# Fitting a nanobody to a DUF1541 domain-containing protein

A site built from loops and strands poses a mixed chemical problem: a binder must cover nonpolar side chains while accommodating backbone groups and charges that would otherwise face water. On the DUF1541 domain-containing protein of Piscibacillus halophilus, the site sets methionines and isoleucines among polar and charged residues.

Target sequence: MPTYPVGSNAISQADHMGGMMENVEVTIVAAYETTAYATTYTSTNTGITIEEHKWIVQEEFLDVGEGKLEKGTKVHTNAEDMKGMKDTIHNIDFSLSTTVYMVNFNLPNGRKVTNHKWVVEEELESLE

Starting nanobody: EVQLVESGGGLVQAGGSLRLSCVASGITIEPLIIAWYRQPPGNERDWVATIYNTKTAYADSVKGRFTVSRDNAKNTLYLQMNSLEPEDTATYYCWDYFLDIWGQGTLVTVSS

Folding the sequences together gives this model.
Amino acid sequence: MPTYPVGSNAISQADHMGGMMENVEVTIVAAYETTAYATTYTSTNTGITIEEHKWIVQEEFLDVGEGKLEKGTKVHTNAEDMKGMKDTIHNIDFSLSTTVYMVNFNLPNGRKVTNHKWVVEEELESLE
Amino acid sequence: EVQLVESGGGLVQAGGSLRLSCVASGITIEPLIIAWYRQPPGNERDWVATIYNTKTAYADSVKGRFTVSRDNAKNTLYLQMNSLEPEDTATYYCWDYFLDIWGQGTLVTVSS
Repeated sequence: MPTYPVGSNAISQADHMGGMMENVEVTIVAAYETTAYATTYTSTNTGITIEEHKWIVQEEFLDVGEGKLEKGTKVHTNAEDMKGMKDTIHNIDFSLSTTVYMVNFNLPNGRKVTNHKWVVEEELESLE
Repeated sequence: EVQLVESGGGLVQAGGSLRLSCVASGITIEPLIIAWYRQPPGNERDWVATIYNTKTAYADSVKGRFTVSRDNAKNTLYLQMNSLEPEDTATYYCWDYFLDIWGQGTLVTVSS
């Protein structure tokens, strides 16, 4: 049983998306036990190298096994968790074996984000 | 309300310089990935430059001529354009990656 069941709400303290997920109420859409990776890659739509992007999961890498990927390993993904990520090469920075969550939340301008991948359990807090 | 507003466009002779501003309201610009794009007349928008934290990136066509910078106290992004060429003629937009919002644009015309 995940700490935050599907359909429940939690508070995100993730530093993702330029801080827009910090102290934000999220709704849990899905939960998986896996290895989450922080990675460095160059975004195809902005040309910027994003260091220690959090998070991409084991299952999103092409042609890797189930073994934990070591720091410095270069792996390919066609996942598009963020715009500009599809068909990029990621350098593994570090990993965390944990429960990861897909979440819904609102941005400061009122836009709804649905099925955002990923926040890890360590980044979530219970509501009051 | 979250807005991006560009300014500083105008008519300039080839070889000249111009500084564009993008003022953000309703969000703090400092932690964001913000980019400049330009749309030449009759063409699609092309990526120009991006700033994120201390990192910058530039399209090959503008490297060495354009510099993107940020003033966090003024919540403003700048594009310093030097050695302007007629092919730099375009409407210039700032864009926030995370919110996927655009400014209204500012027109730069470079005459030969």

Every structure and outcome here is a computed view of the interface, not a laboratory measurement. Residues are numbered sequentially along each chain, without an antibody numbering scheme. Each round is compared with the baseline, the best design so far, and its substitutions are discarded unless stated otherwise.

## Round 1

Changing isoleucine 33 to methionine, threonine 54 to glutamate and phenylalanine 98 to tyrosine gives a gain in predicted affinity. Tyr98 adds a hydroxyl while keeping the ring against target Met17, Gly18, Met20 and Met82. Met33 retains target Thr46 but leaves Ile50, and position 54 has no lasting contact either way. Binder Asp100 gains a backbone hydrogen bond to target Arg111. No substitution can be credited alone, and all three enter the baseline.

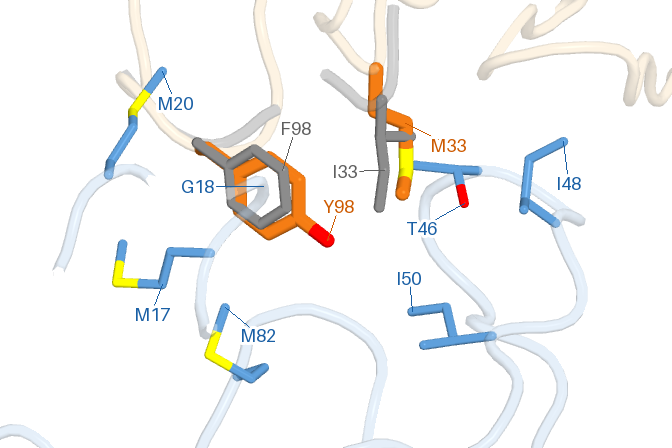
Phenylalanine 98 to tyrosine and isoleucine 33 to methionine, with old side chains gray, new ones orange, and target residues including Met20, Thr46 and Met82 blue. Each close-up shows one of several predicted models, with close polar atoms joined by dashes; a bond that most other predictions lack is treated as absent in the text.

## Round 2

There is reason to expect that threonine 56 to leucine, alanine 57 to valine and tyrosine 98 to leucine make binding much weaker. No reliable complex emerges. In the baseline, Ala57 lies against target Gly47 and Tyr98 covers the target's methionines, so crowding or loss of the ring could be responsible.

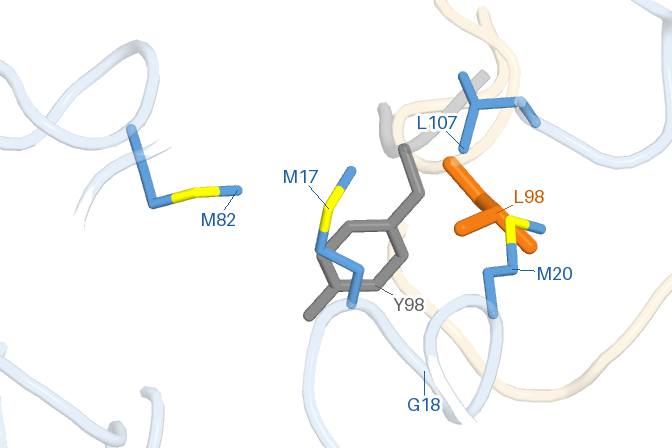
Tyrosine 98 to leucine, laid onto the baseline pose near target Met17, Met20 and Met82.

## Round 3

With proline 31 to methionine, tyrosine 97 to leucine and tyrosine 98 to phenylalanine, the binder is predicted to bind less avidly. Tyr97 packs against target Thr46, Met82 and Lys83 and hydrogen-bonds to the Lys83 backbone, whereas leucine only grazes them. Phe98 keeps its neighbours and Met31 reaches target Met20, apparently without compensating.

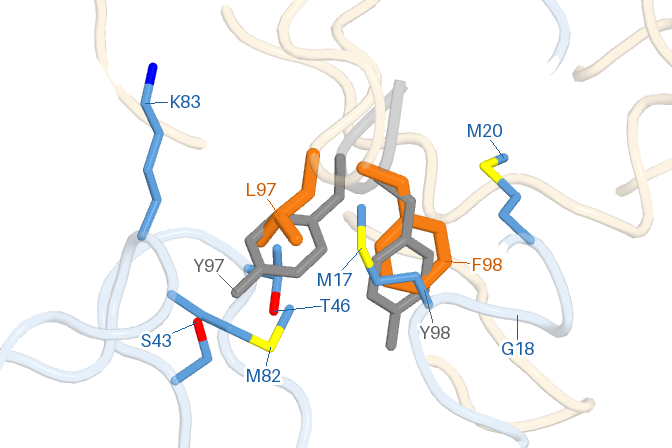
Tyrosine 97 to leucine and tyrosine 98 to phenylalanine, near target Thr46, Met82 and Lys83.

## Round 4

The binder receives threonine 50 to asparagine, tyrosine 52 to leucine and threonine 56 to isoleucine. The modelled outcome is a steep decline in binding, with no dependable pose. All three original residues touch target Ile48, Thr56 only faintly, and Thr50 hydrogen-bonds to the target's Thr46 backbone. Reshaping them together may spoil that fit.

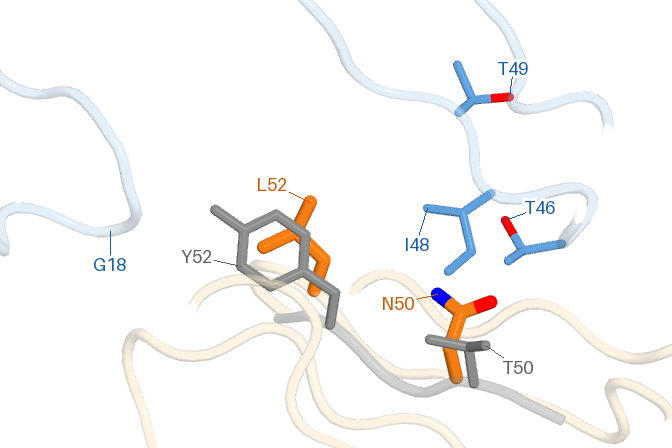
Threonine 50 to asparagine and tyrosine 52 to leucine, near target Thr46 and Ile48.

## Round 5

What lysine 55 to valine and leucine 99 to phenylalanine do is sharply reduce predicted binding. Lys55 forms a salt bridge with target Glu51, hydrogen-bonds to the Thr49 backbone and lies along Ile48; the short, uncharged valine merely brushes Ile48. Phe99 adds contact with target Pro108 and Asn109, but binder Asp100 loses its backbone bond to target Arg111. The lost interactions plausibly outweigh the added packing.

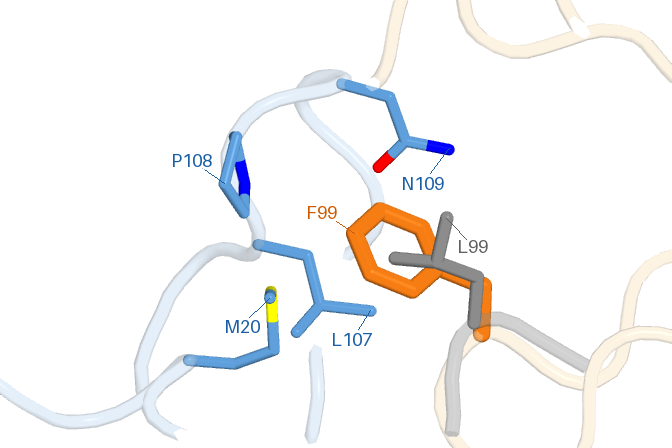
Leucine 99 to phenylalanine, near target Met20, Leu107, Pro108 and Asn109.

## Round 6

Changing alanine 57 to glutamine and aspartate 100 to tyrosine gives a large loss of predicted affinity. The variant cannot be placed with confidence. Tyrosine cannot reproduce the salt bridge from Asp100 to target Lys83, and glutamine may be too large beside target Gly47.

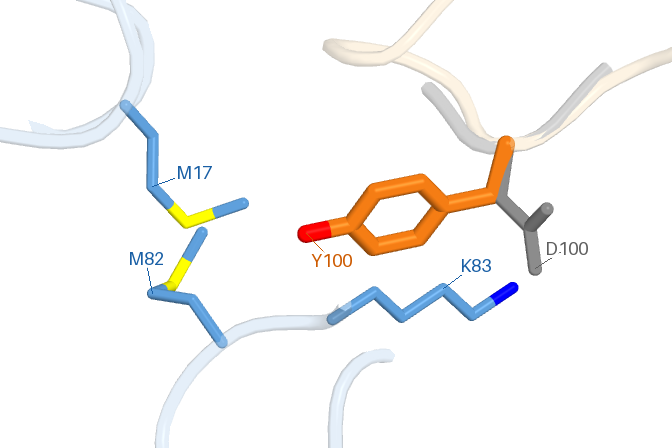
Aspartate 100 to tyrosine, laid onto the baseline pose near target Met17, Met82 and Lys83.

## Round 7

Threonine 56 to leucine, tyrosine 97 to glutamate and tyrosine 98 to phenylalanine are expected to make binding much weaker. Glu97 still hydrogen-bonds to the target's Lys83 backbone but gives up Thr46 and Met82, suggesting that the bond alone is insufficient. Phe98 also loses target Met20, and binder Tyr37 loses its bond to the target's Asn45 backbone.

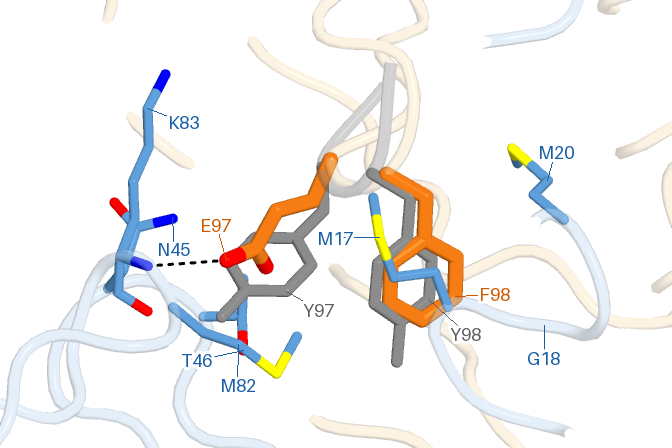
Tyrosine 97 to glutamate and tyrosine 98 to phenylalanine, near target Met20, Thr46 and Lys83.

## Round 8

With isoleucine 29 to alanine, tyrosine 97 to phenylalanine and tyrosine 98 to phenylalanine, the binder is expected to bind less avidly. Both rings keep their packing partners, and position 29 has no stable contact before or after. Phe97, however, lacks the hydroxyl and loses the bond to the target's Lys83 backbone, a likely cost.

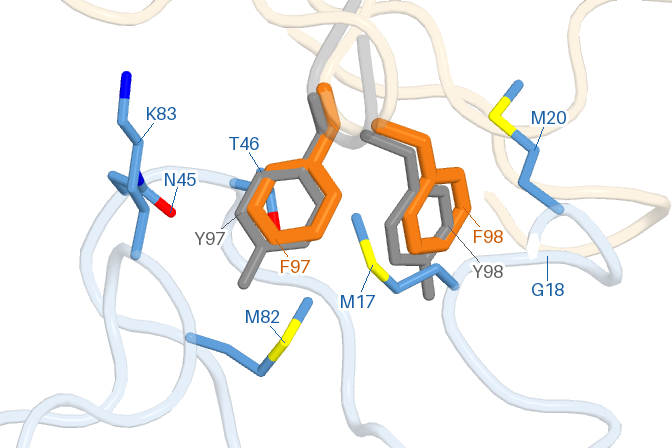
Tyrosines 97 and 98 to phenylalanine, near target Met20, Met82 and Lys83.

## Round 9

The substitutions are isoleucine 27 to leucine and tryptophan 95 to tyrosine. The computed outcome is a large decline in binding, and the pose is uncertain. In the baseline, Ile27 only skims target Met20, while Trp95 rests against target Lys83. A smaller ring might support that contact, or the binder's CDR3 loop, less well.

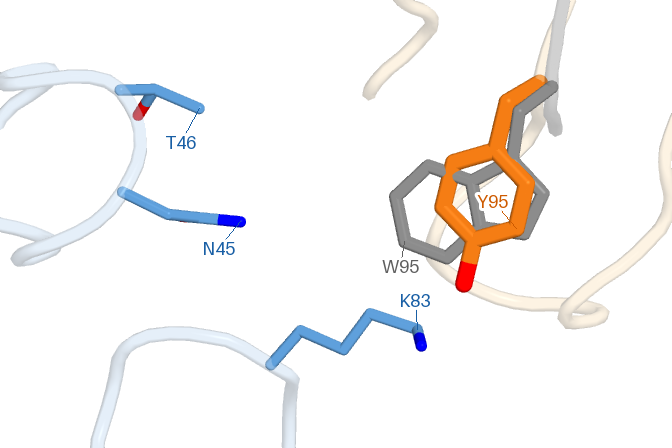
Tryptophan 95 to tyrosine, near target Asn45, Thr46 and Lys83.

## Round 10

The effect of asparagine 53 to glycine and threonine 56 to leucine is to boost predicted binding. The contacts do not explain it. Position 53 still has no steady partner, position 56 still grazes target Ile48, and the binder loses both the Lys55 salt bridge to target Glu51 and the Asp100 backbone bond to target Arg111. Both substitutions are carried forward.

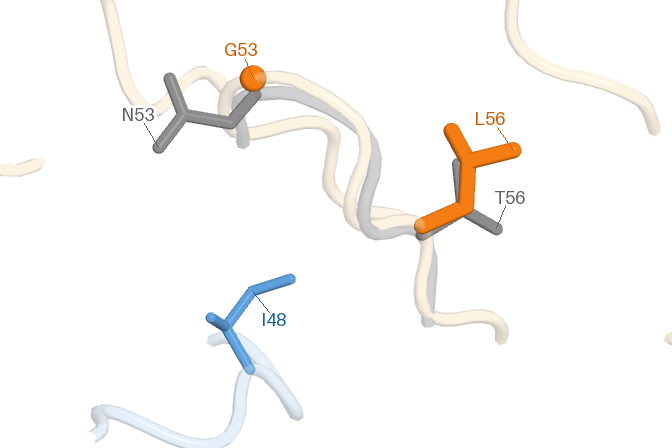
Asparagine 53 to glycine and threonine 56 to leucine, shown with target Ile48.

## Round 11

Changing tyrosine 97 to phenylalanine and tyrosine 98 to arginine gives a large loss of predicted affinity. No trustworthy pose results. Besides removing the hydroxyl at 97, the pair brings a charge to the position facing the target's methionines, probably a poor match.

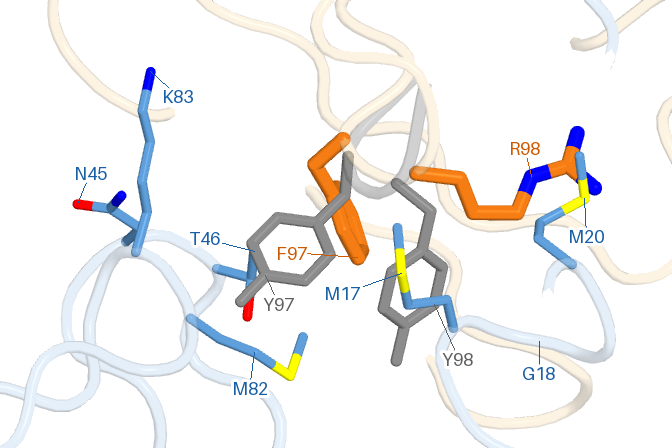
Tyrosine 97 to phenylalanine and tyrosine 98 to arginine, near target Met17, Met20, Met82 and Lys83.

## Round 12

There is reason to expect that isoleucine 29 to valine and leucine 32 to serine make binding stronger. Neither new side chain contacts the target steadily, and Leu32's faint touch on target Met20 disappears. Binder Trp47 gains packing against target Asn45, so the benefit may be indirect, perhaps through the shape of CDR1. Both substitutions join the baseline.

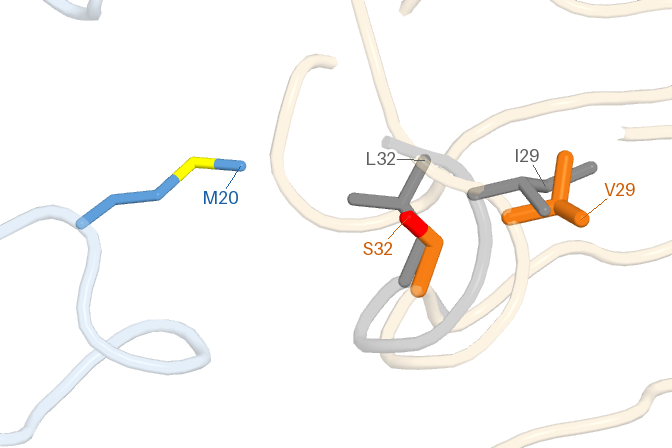
Isoleucine 29 to valine and leucine 32 to serine, shown with target Met20.

## Round 13

With leucine 56 to threonine, tyrosine 97 to histidine and tyrosine 98 to phenylalanine, the binder is predicted to bind far less avidly. His97 touches target Lys83 but loses the hydrogen bond and the packing against Thr46 and Met82, perhaps for lack of reach. Binder Trp47 also loses its bond to the target's Thr46 backbone. The salt bridge from Lys55 to target Glu51 returns without rescuing the design.

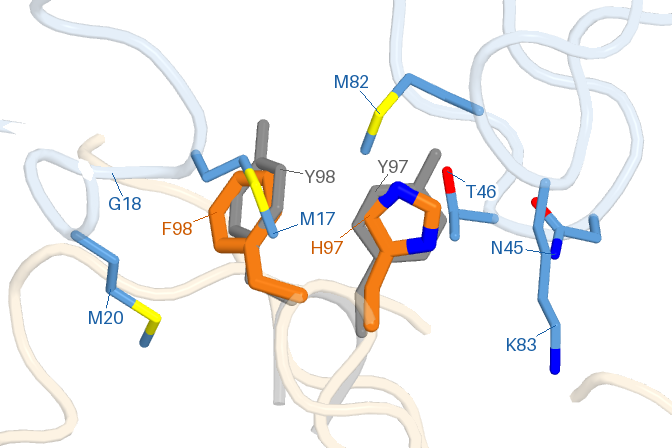
Tyrosine 97 to histidine and tyrosine 98 to phenylalanine, near target Thr46, Met82 and Lys83.

## Round 14

The binder receives tyrosine 52 to phenylalanine, tyrosine 97 to glutamine and leucine 99 to tyrosine. The modelled outcome is a steep decline in binding. Phe52 keeps target Ile48, and Tyr99 extends to target Pro108 and Asn109. Gln97, though, makes only glancing contacts, and binder Tyr98 loses target Met82, which suggests a loosened CDR3.

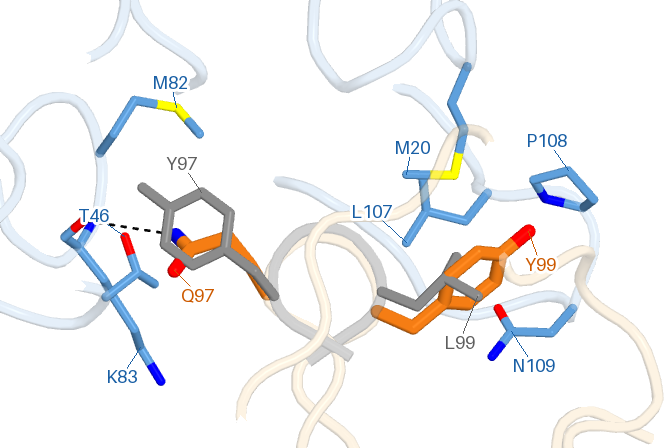
Tyrosine 97 to glutamine and leucine 99 to tyrosine, near target Met82, Lys83 and Leu107.

## Round 15

What tyrosine 97 to phenylalanine and leucine 99 to methionine do is reduce predicted binding. Phe97 preserves the packing, and Met99 adds target Pro108 and Asn109. Their positions lose hydrogen bonds to target Lys83 and Arg111, respectively, and wider nonpolar contact again seems a poor exchange.

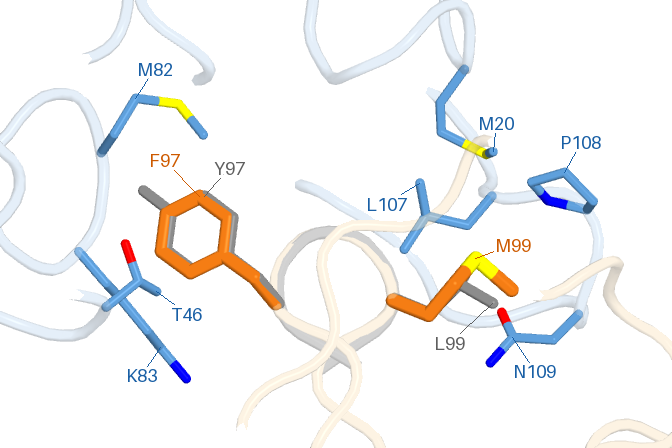
Tyrosine 97 to phenylalanine and leucine 99 to methionine, near target Lys83, Leu107 and Pro108.

## Round 16

Changing tyrosine 97 to asparagine and tyrosine 98 to phenylalanine gives a large loss of predicted affinity. Asn97 retains only target Thr46, and neither new residue packs against target Met82. The short amide appears unable to span the surface that tyrosine covers.

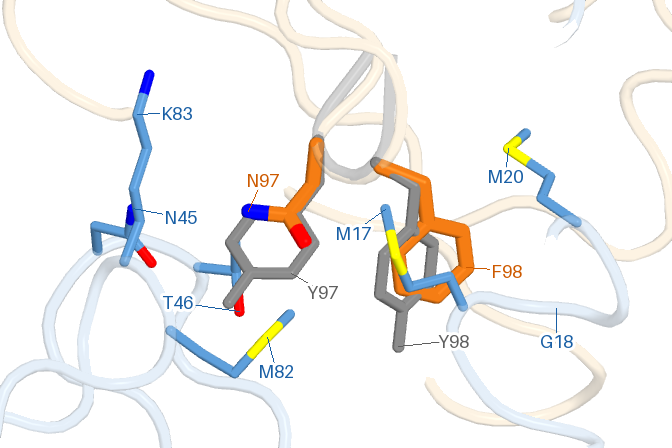
Tyrosine 97 to asparagine and tyrosine 98 to phenylalanine, near target Thr46, Met82 and Lys83.

## Round 17

Threonine 50 to valine and leucine 99 to glutamate are expected to make binding much weaker. The complex has no well-defined arrangement. Valine resembles threonine in shape but offers no hydroxyl to the target's Thr46 backbone, while glutamate brings charge to where Leu99 meets target Met20 and Leu107. Either could be responsible.

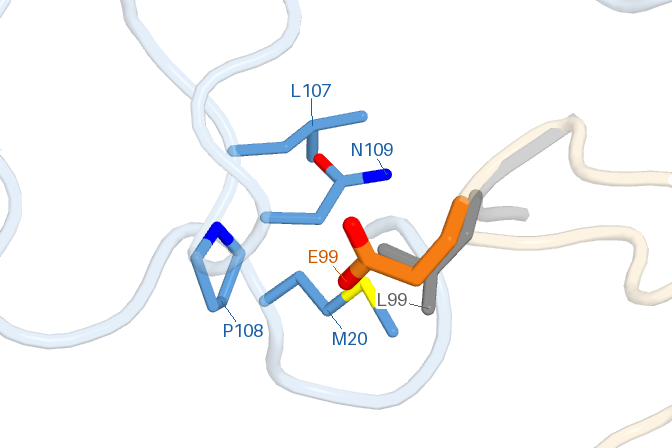
Leucine 99 to glutamate, laid onto the baseline pose near target Met20 and Leu107.

## Round 18

With alanine 57 to histidine and tyrosine 97 to methionine, the binder is predicted to bind far less avidly. Its placement is unreliable. Histidine may crowd target Gly47, and methionine lacks the ring and hydroxyl that Tyr97 presents to target Lys83.

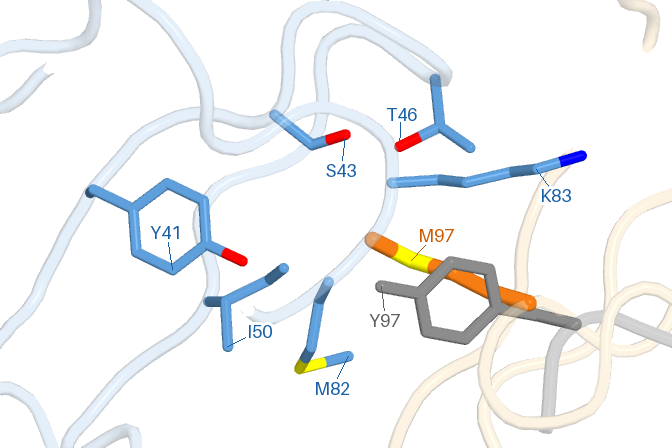
Tyrosine 97 to methionine, near target Thr46, Met82 and Lys83.

## Round 19

The substitutions are threonine 50 to tyrosine and tyrosine 98 to leucine. The computed outcome is a large decline in binding, without a credible pose. Tyrosine may not fit where Thr50 meets target Thr46 and Ile48, and leucine offers the target's methionines no aromatic face.

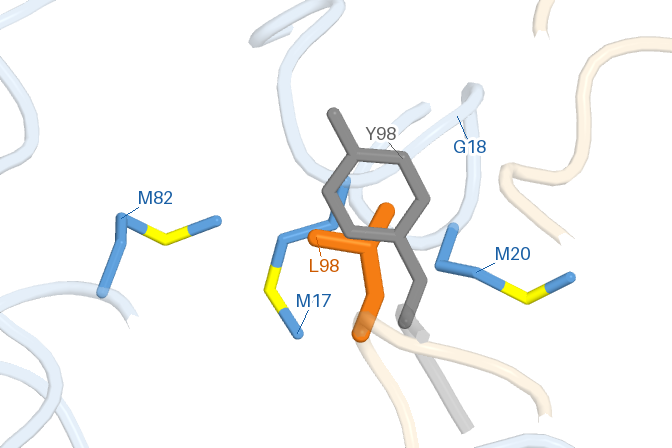
Tyrosine 98 to leucine, near target Met17, Gly18, Met20 and Met82.

## The resulting design

The best design is the baseline set in round 12, which has a confidently modelled interface and is predicted to bind far better than the start. It combines Met33, Glu54 and Tyr98 from round 1, Gly53 and Leu56 from round 10, and Val29 and Ser32 from round 12.

Final sequence: EVQLVESGGGLVQAGGSLRLSCVASGITVEPSMIAWYRQPPGNERDWVATIYGEKLAYADSVKGRFTVSRDNAKNTLYLQMNSLEPEDTATYYCWDYYLDIWGQGTLVTVSS

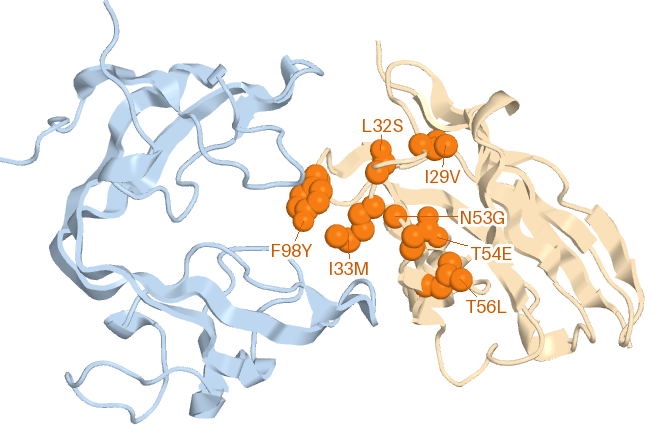
The final complex, with the target pale blue, the binder pale orange and side chains that differ from the start as orange spheres.

## What this target wants from a binder

Because substitutions always come in groups, preferences at single positions are inferences. The predictions most consistently favor tyrosine at binder position 97, where it packs against target Thr46, Met82 and Lys83 and hydrogen-bonds to the Lys83 backbone. Every variant that replaces it fares worse. Beside it, they favor an aromatic ring at 98 over the target's methionines, leucine at 99 against target Met20 and Leu107, and Trp95 and an acidic residue at 100 against target Lys83.

Along the target segment from Asn45 to Thr49, the predictions favor hydrogen bonds to the backbone, supplied by binder Tyr37, Trp47, Thr50 and Lys55. They also favor keeping the ring at 52 against target Ile48 and a small residue at 57 against target Gly47. The salt bridge to target Glu51 appears dispensable.

The predictions disfavor extra bulk at binder positions 50 and 57, charge at 98 or 99, and trading hydrogen bonds for broader nonpolar contact. They favor preserving this core chemistry while varying the CDR1 and CDR2 positions at its edge.